Designing a minibinder for Regulator of G protein signaling 21

The target is Regulator of G protein signaling 21.

Target sequence: MPVKCCFYRSQTTEAMTWSENMDTLLANQAGLDAFRTFLKSEFSEENVEFWLACEDFKKTKNAEKIASKARMIYSEFIEADAPKEINIDFSTRDLISKNIAEPTLKCFDEAQKLIYCLMAKDSFPRFLKSEIYKKLVNSQQVPNHKKWLPFL

Starting binder: MKLSKKEIKRRFKKLKKQIKRNLNFRNPKYARKALRLLEEHKNEIKDPKSFKKFKKFFKKYLKQ

Predicted complex (target, then binder):
Amino acid sequence: MPVKCCFYRSQTTEAMTWSENMDTLLANQAGLDAFRTFLKSEFSEENVEFWLACEDFKKTKNAEKIASKARMIYSEFIEADAPKEINIDFSTRDLISKNIAEPTLKCFDEAQKLIYCLMAKDSFPRFLKSEIYKKLVNSQQVPNHKKWLPFL
Amino acid sequence: MKLSKKEIKRRFKKLKKQIKRNLNFRNPKYARKALRLLEEHKNEIKDPKSFKKFKKFFKKYLKQ
Repeated sequence: MPVKCCFYRSQTTEAMTWSENMDTLLANQAGLDAFRTFLKSEFSEENVEFWLACEDFKKTKNAEKIASKARMIYSEFIEADAPKEINIDFSTRDLISKNIAEPTLKCFDEAQKLIYCLMAKDSFPRFLKSEIYKKLVNSQQVPNHKKWLPFL
Repeated sequence: MKLSKKEIKRRFKKLKKQIKRNLNFRNPKYARKALRLLEEHKNEIKDPKSFKKFKKFFKKYLKQ
């Protein structure tokens, strides 16, 4: 199910289009790998890694593991000076820090939405213009595998 | 890390762009990444003026 990219109460048609295209890319392993490589070239791969970690976290069925997995995500991505610190505002980080003592499966939802929207608005449009993306599209144009061509 | 001088400068320029794109967040992570990269390659750096300029720029954005 696609994640909606919110810009307060108004959304542009262009922004919604990019969001839908990014969902499709993230669902495809080759697309995801290419986008991760692009983000690494811009020193921001932690943003997509955080998003993926949150998707996996929300699938946790073992209540005993919710707290440990949440604290692992917090220490890796959220804590100030974390090794993969994501680019979120102070108020979002502060709210998570107050809730991490008794975390729920929803404790990262706002941060995940903000990071998704950040990528959709900023990194993803640049990725679509990159040589990395052009190479990905060319690899999908093998005669029997034109699955991605309609989006170009 | 076996980076050429040209690649090191290219990475610093990209980190500078990321700081400018993300000023609204006031997040020092890109400045920290750049200063760590500078330290990791201090023995490979022969032009102190070029790296002193980058170091001064990135230190400005470490403040929280």

All structures and binding changes here are computed predictions, not laboratory observations.

In the binder's first helix, Lys14 lies against the target's Phe43 and hydrogen-bonds to the backbone of target Ser41. What does Lys14 to Val do?

Prediction: The variant is expected to be a stronger binder and becomes the parent, the design that further mutations build on. Valine gives up the hydrogen bond but touches target Glu42 and Phe43, suggesting that compact, nonpolar packing suits this spot.

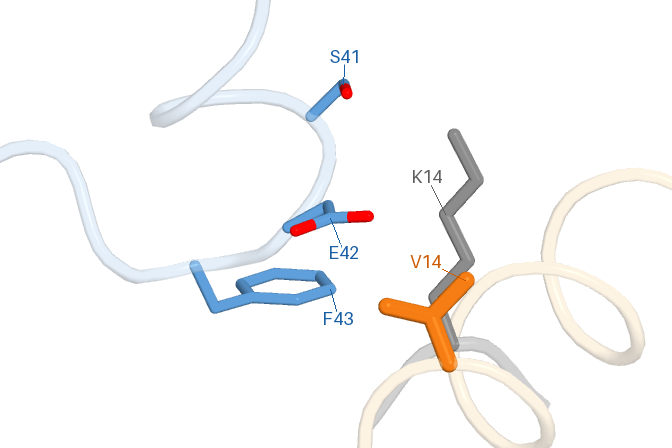
Lys14 to Val beside target Ser41, Glu42 and Phe43, with the old side chain gray, the new one orange and target residues blue. In every panel, a dashed line is a polar contact in that particular model; only those that persist from model to model count as bonds in the text.

The binder's loop residue Asn27 hydrogen-bonds to target Glu85 and the Ile86 backbone. What about Asn27 to Asp?

Prediction: A much weaker binder is expected, so the parent stays. The binder shifts, Asp27 only rests against target Asn87, and neighboring loop contacts are lost. Aspartate cannot donate the amide's hydrogen bonds, and the acidic target loop probably repels it.

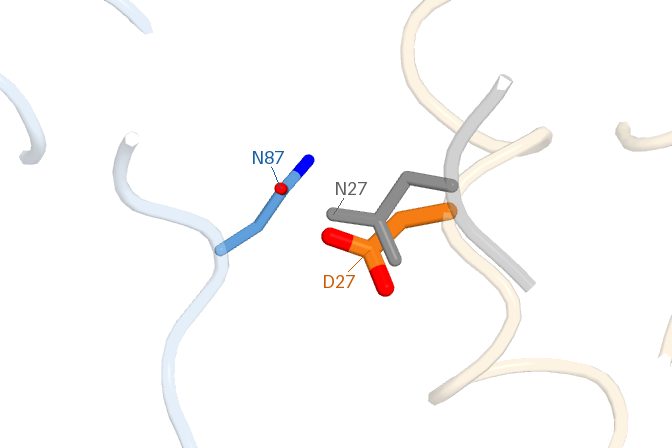
Asn27 to Asp near target Asn87, with the parent laid onto the new pose.

In the binder's second helix, Tyr30 touches target Phe43, while Arg32 forms salt bridges with target Asp81 and Glu85. What follows from Tyr30 to Lys with Arg32 to Lys?

Prediction: This pair is expected to make a far weaker binder, with no reliable placement, and is dropped. Losing either the aromatic ring or arginine's broad charged group could be responsible.

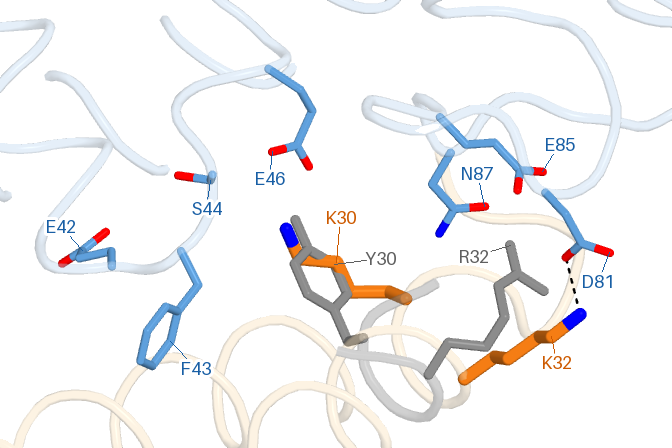
Tyr30 to Lys and Arg32 to Lys near target Phe43, Asp81 and Glu85.

Farther along that helix, Arg36 just grazes target Asp81. How does Arg36 to Lys fare?

Prediction: It is expected to be about as strong a binder as the parent, which is retained. Lysine finds no lasting partner, and there was probably little to lose.

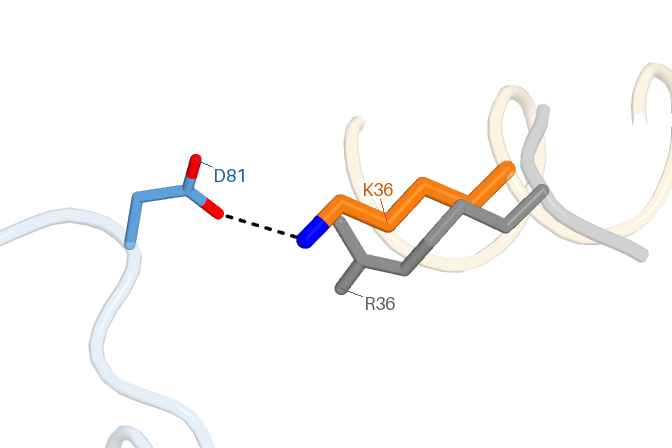
Arg36 to Lys near target Asp81.

Binder Gln18 hydrogen-bonds to the target's Glu42 backbone, and binder Phe25 covers target Asn87, Ile88 and Asp89. Binder Lys29 pairs with target Glu46, and Arg32 with Asp81 and Glu85. What if we combine Gln18 to Arg, Phe25 to Lys, Lys29 to Gln and Arg32 to Phe?

Prediction: The result, expected to be a much weaker binder, is discarded. Its position becomes uncertain, plausibly because salt bridges and loop packing are removed together.

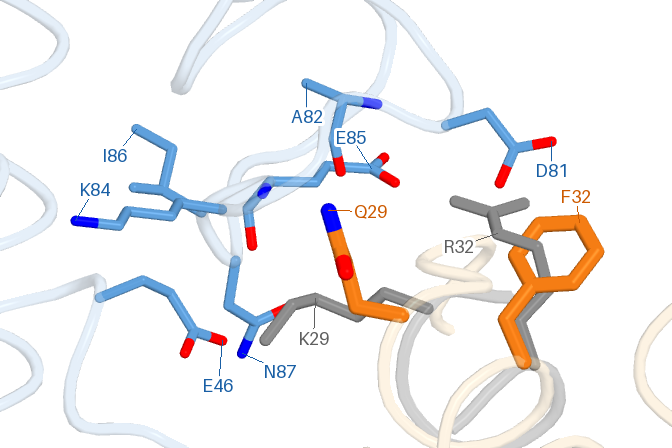
Lys29 to Gln and Arg32 to Phe near target Glu46, Asp81 and Glu85, laid onto the parent's pose.

Binder Phe25, Tyr30 and Arg32 meet the target's Asn87 loop, Phe43 and Asp81 respectively, while binder Leu37 has no regular partner. What comes of Phe25 to Val, Tyr30 to Asn, Arg32 to Ala and Leu37 to Val?

Prediction: We expect a far weaker binder and keep the parent. No dependable complex emerges, perhaps because the smaller side chains leave too little contact surface.

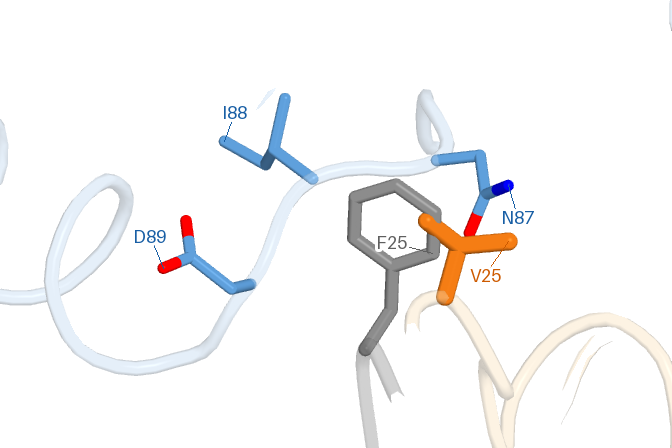
Phe25 to Val near target Asn87, Ile88 and Asp89, laid onto the parent's pose.

Leu15, in the binder's first helix, nestles against target Phe43. What happens with Leu15 to Asn?

Prediction: This mutation alone is expected to give a much weaker binder, without a clear docking position, and is rejected. A polar amide is probably a poor companion for that hydrophobic ring.

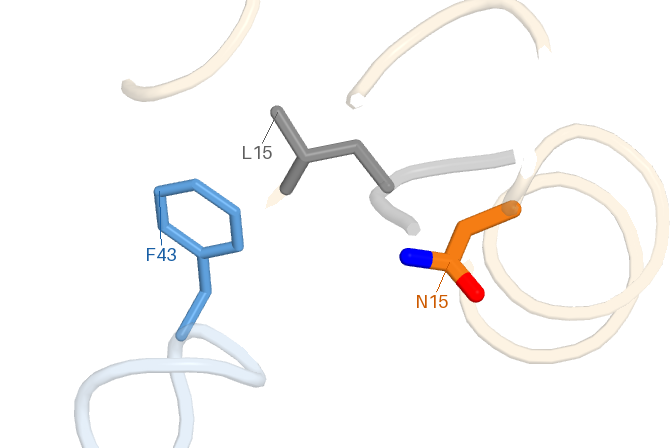
Leu15 to Asn beside target Phe43, laid onto the parent's pose.

Binder Phe25, Asn27 and Lys29 hold the target loop from Glu85 to Asp89, and Lys29 also reaches Glu46. Lys52, in the binder's third helix, has no steady contact. What about Phe25 to Asn, Asn27 to Arg, Lys29 to His and Lys52 to Glu?

Prediction: The variant is expected to be a comparable binder, and the parent stands. Of the new residues, only His29 stays against the target, along Glu85 to Asn87. The binder shifts, and its Arg10 and Arg11 gain hydrogen bonds to the backbone of target Ser41 and Lys40, which may offset the losses.

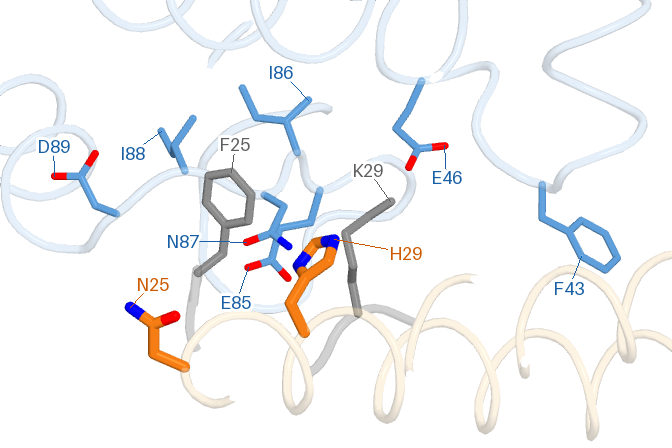
Lys29 to His and Phe25 to Asn near target Glu46 and the loop from Glu85 to Asp89.

In the binder's second helix, Lys33 forms a salt bridge with target Glu46 and a hydrogen bond to the Phe43 backbone. What does Lys33 to Ser do?

Prediction: It is expected to produce a weaker binder and is not kept. Serine loses both interactions, presumably being too short and lacking the charge.

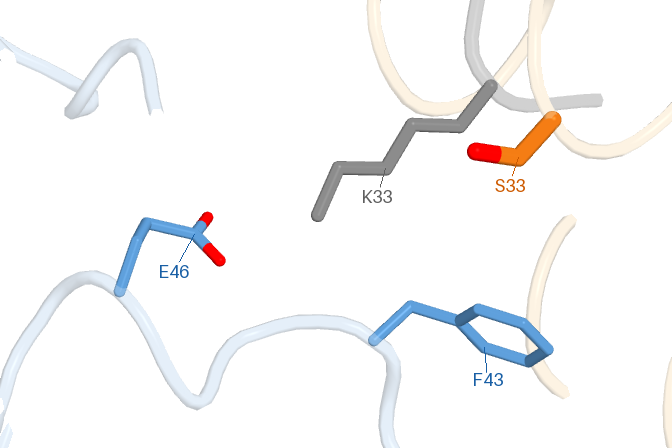
Lys33 to Ser near target Phe43 and Glu46.

Binder Leu15 and Lys33 both meet target Phe43, Phe25 covers the target's Asn87 loop, and binder Arg21 lies against the similarly charged target Arg126. How do Leu15 to Val, Arg21 to Met, Phe25 to Asn and Lys33 to Tyr fare together?

Prediction: A far weaker binder is expected, with no settled pose, and the parent remains. Any relief of charge repulsion may be outweighed by lost packing and the missing Lys33 salt bridge.

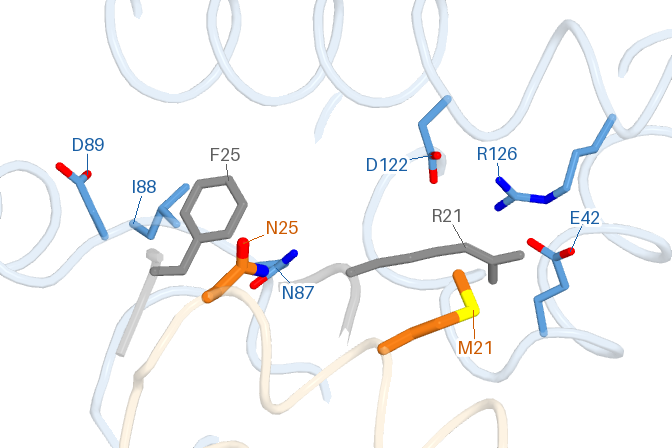
Phe25 to Asn and Arg21 to Met near target Asn87, Asp122 and Arg126, laid onto the parent's pose.

Binder Phe25 and Tyr30 touch target Asn87 and Phe43 respectively, while binder Lys29 and Lys33 share target Glu46. What follows from Phe25 to Glu, Lys29 to Glu, Tyr30 to His and Lys33 to Leu?

Prediction: This set is expected to be a much weaker binder and is abandoned. It cannot be placed reliably, likely because acids are added and lysines removed opposite an acidic surface.

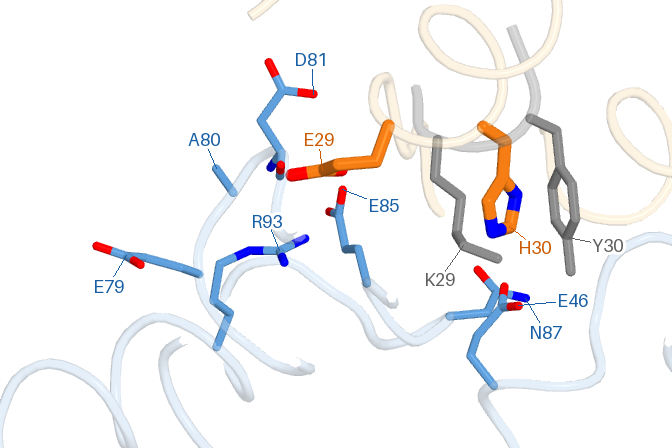
Tyr30 to His and Lys29 to Glu near target Glu46, Glu85 and Asn87, laid onto the parent's pose.

The binder's loop residue Asn22 hydrogen-bonds to target Asn87, while Ala34, in its second helix, has no stable contact. What about Asn22 to His with Ala34 to Gly?

Prediction: Expected to be a stronger binder, this becomes the new parent. His22 hydrogen-bonds to target Asp122, and binder Gln18 and Tyr30 gain hydrogen bonds to target Ser44. Histidine's reach may help, though Gly34, still without a partner, could contribute indirectly.

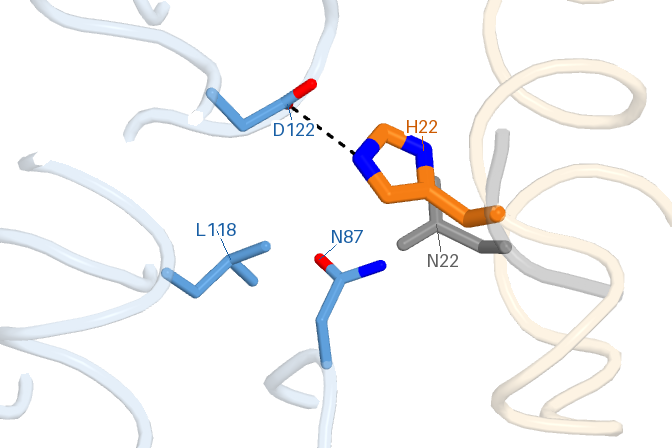
Asn22 to His among target Asn87, Leu118 and Asp122.

Binder Arg11 and Val14 flank target Phe43, Arg21 now pairs with target Glu42, and Arg32 still holds target Asp81 and Glu85. What comes of Arg11 to Trp, Val14 to Asn, Arg21 to Gln and Arg32 to His?

Prediction: The combination is expected to be a far weaker binder and is set aside. No convincing pose remains, and lost positive charge and a polar residue beside Phe43 are both plausible causes.

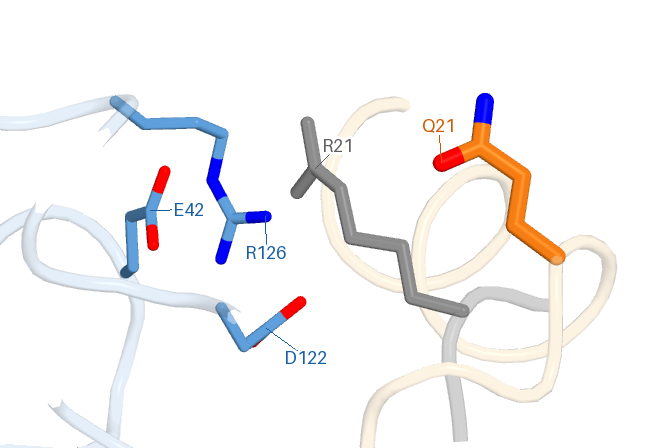
Arg21 to Gln near target Glu42, Asp122 and Arg126, laid onto the parent's pose.

Binder Arg11 touches target Phe43 and Arg21 pairs with target Glu42. Binder Phe25 spans target Asn87 to Asp89 and Leu118, while Asn27 hydrogen-bonds to the target's Ile86 and Ile88 backbone. What if we make Arg11 to Gln, Arg21 to Tyr, Phe25 to Leu and Asn27 to His?

Prediction: We expect a much weaker binder, so the parent stays. Gln11 and His27 retain Phe43 and Ile86 respectively, but Leu25 touches only Asp89. Tyr21 hydrogen-bonds to target Asp122 while binder His22 loses that bond. Thinner loop packing and the lost salt bridge may explain the drop.

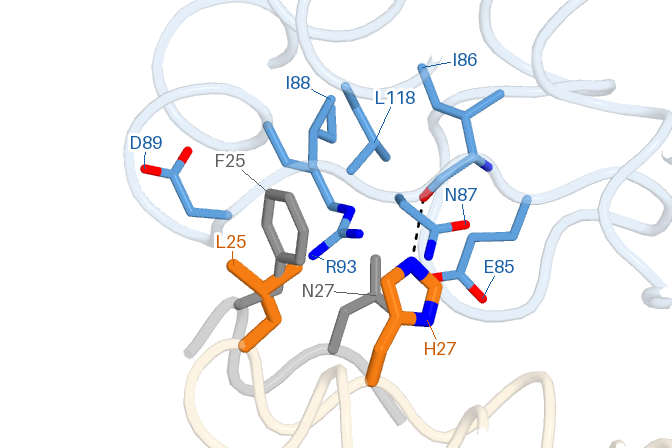
Asn27 to His and Phe25 to Leu along the target loop from Glu85 to Asp89.

Binder Asn27 holds the target loop's backbone, and Tyr30 meets target Phe43, Ser44 and Asn87. Binder Lys33 and Arg36 pair with target Glu46 and Asp81 respectively. How do Asn27 to Trp, Tyr30 to Trp, Lys33 to Tyr and Arg36 to Gln fare?

Prediction: They are expected to yield a far weaker binder and are dropped. The binder moves, Trp30 and Tyr33 contact only Phe43, and Trp27 and Gln36 have no steady partners. Bulky rings seem unable to replace the lost polar interactions.

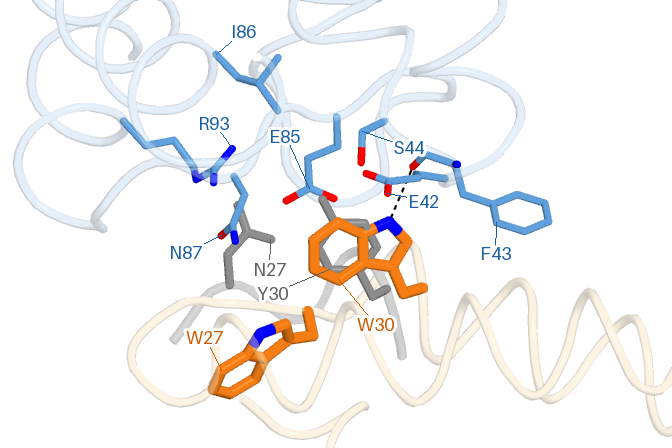
Tyr30 to Trp and Asn27 to Trp near target Phe43, Ser44 and Asn87.

Binder Leu15 touches target Phe43 and Arg36 pairs with target Asp81. Asn24 in the binder's loop and Pro28 in its second helix lack lasting contacts. What about Leu15 to Phe, Asn24 to Gln, Pro28 to Arg and Arg36 to Gln?

Prediction: A stronger binder is expected, and it takes over as parent. Phe15 sits against Phe43, and Arg28 picks up the Asp81 salt bridge, while neither glutamine engages the target. Ring packing and the relocated charge may both help, but their effects cannot be separated.

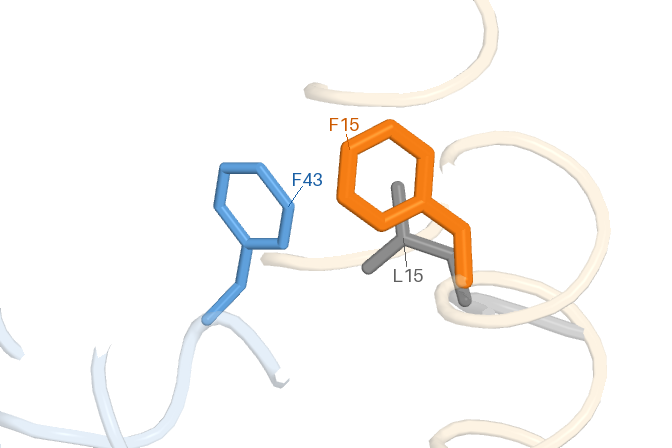
Leu15 to Phe beside target Phe43.

Binder Lys29 forms a salt bridge with target Glu46 and hydrogen-bonds to the Glu85 backbone. What does Lys29 to His do by itself?

Prediction: It is expected to be a much weaker binder, with an uncertain pose, and the parent is kept. Shorter and mostly neutral, histidine probably cannot link those sites. Its earlier tolerance came with other mutations and a shifted pose.

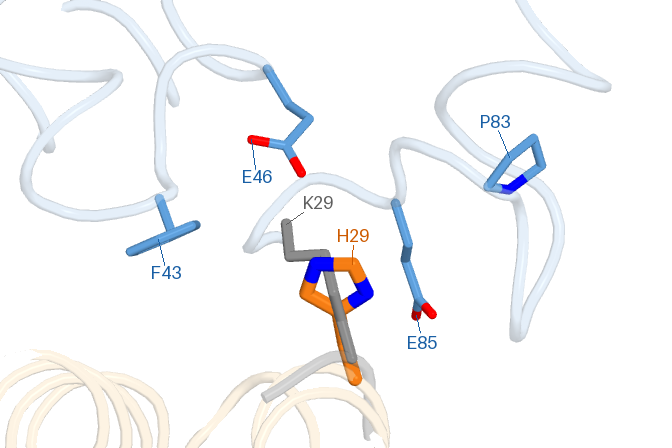
Lys29 to His near target Glu46 and Glu85, laid onto the parent's pose.

The best design overall carries Lys14 to Val, Leu15 to Phe, Asn22 to His, Asn24 to Gln, Pro28 to Arg, Ala34 to Gly and Arg36 to Gln. It is expected to be a far stronger binder than the starting design, and its interface is modelled with confidence.

Final binder: MKLSKKEIKRRFKVFKKQIKRHLQFRNRKYARKGLQLLEEHKNEIKDPKSFKKFKKFFKKYLKQ

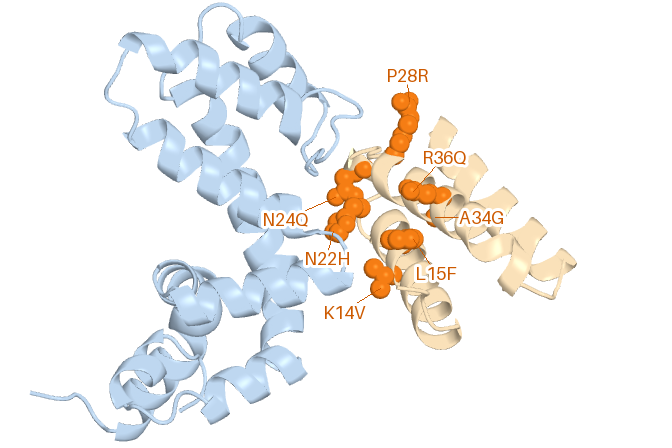
The final complex, with the target pale blue, the binder pale orange and side chains that differ from the start as orange spheres.

What does this target want from a binder? Around its Glu42 and Phe43, the predictions favor nonpolar packing from binder Val14, Phe15 and Tyr30. Opposite its Glu46 and Asp81, they favor long, positive side chains at binder positions 28, 29 and 32. Lys33 also seems worth keeping, although it makes no steady contact in the final model. In the binder's loop, they favor His22 hydrogen-bonding to target Asn87 and Asp122, the Phe25 ring across target Asn87 to Asp89 and Leu118, and a neutral amide at 27.

The predictions argue against a small polar residue at binder position 15, an acid at 27, and shortening Lys29 or Lys33 on its own. Replacing several contacting residues at once is usually predicted to weaken binding sharply.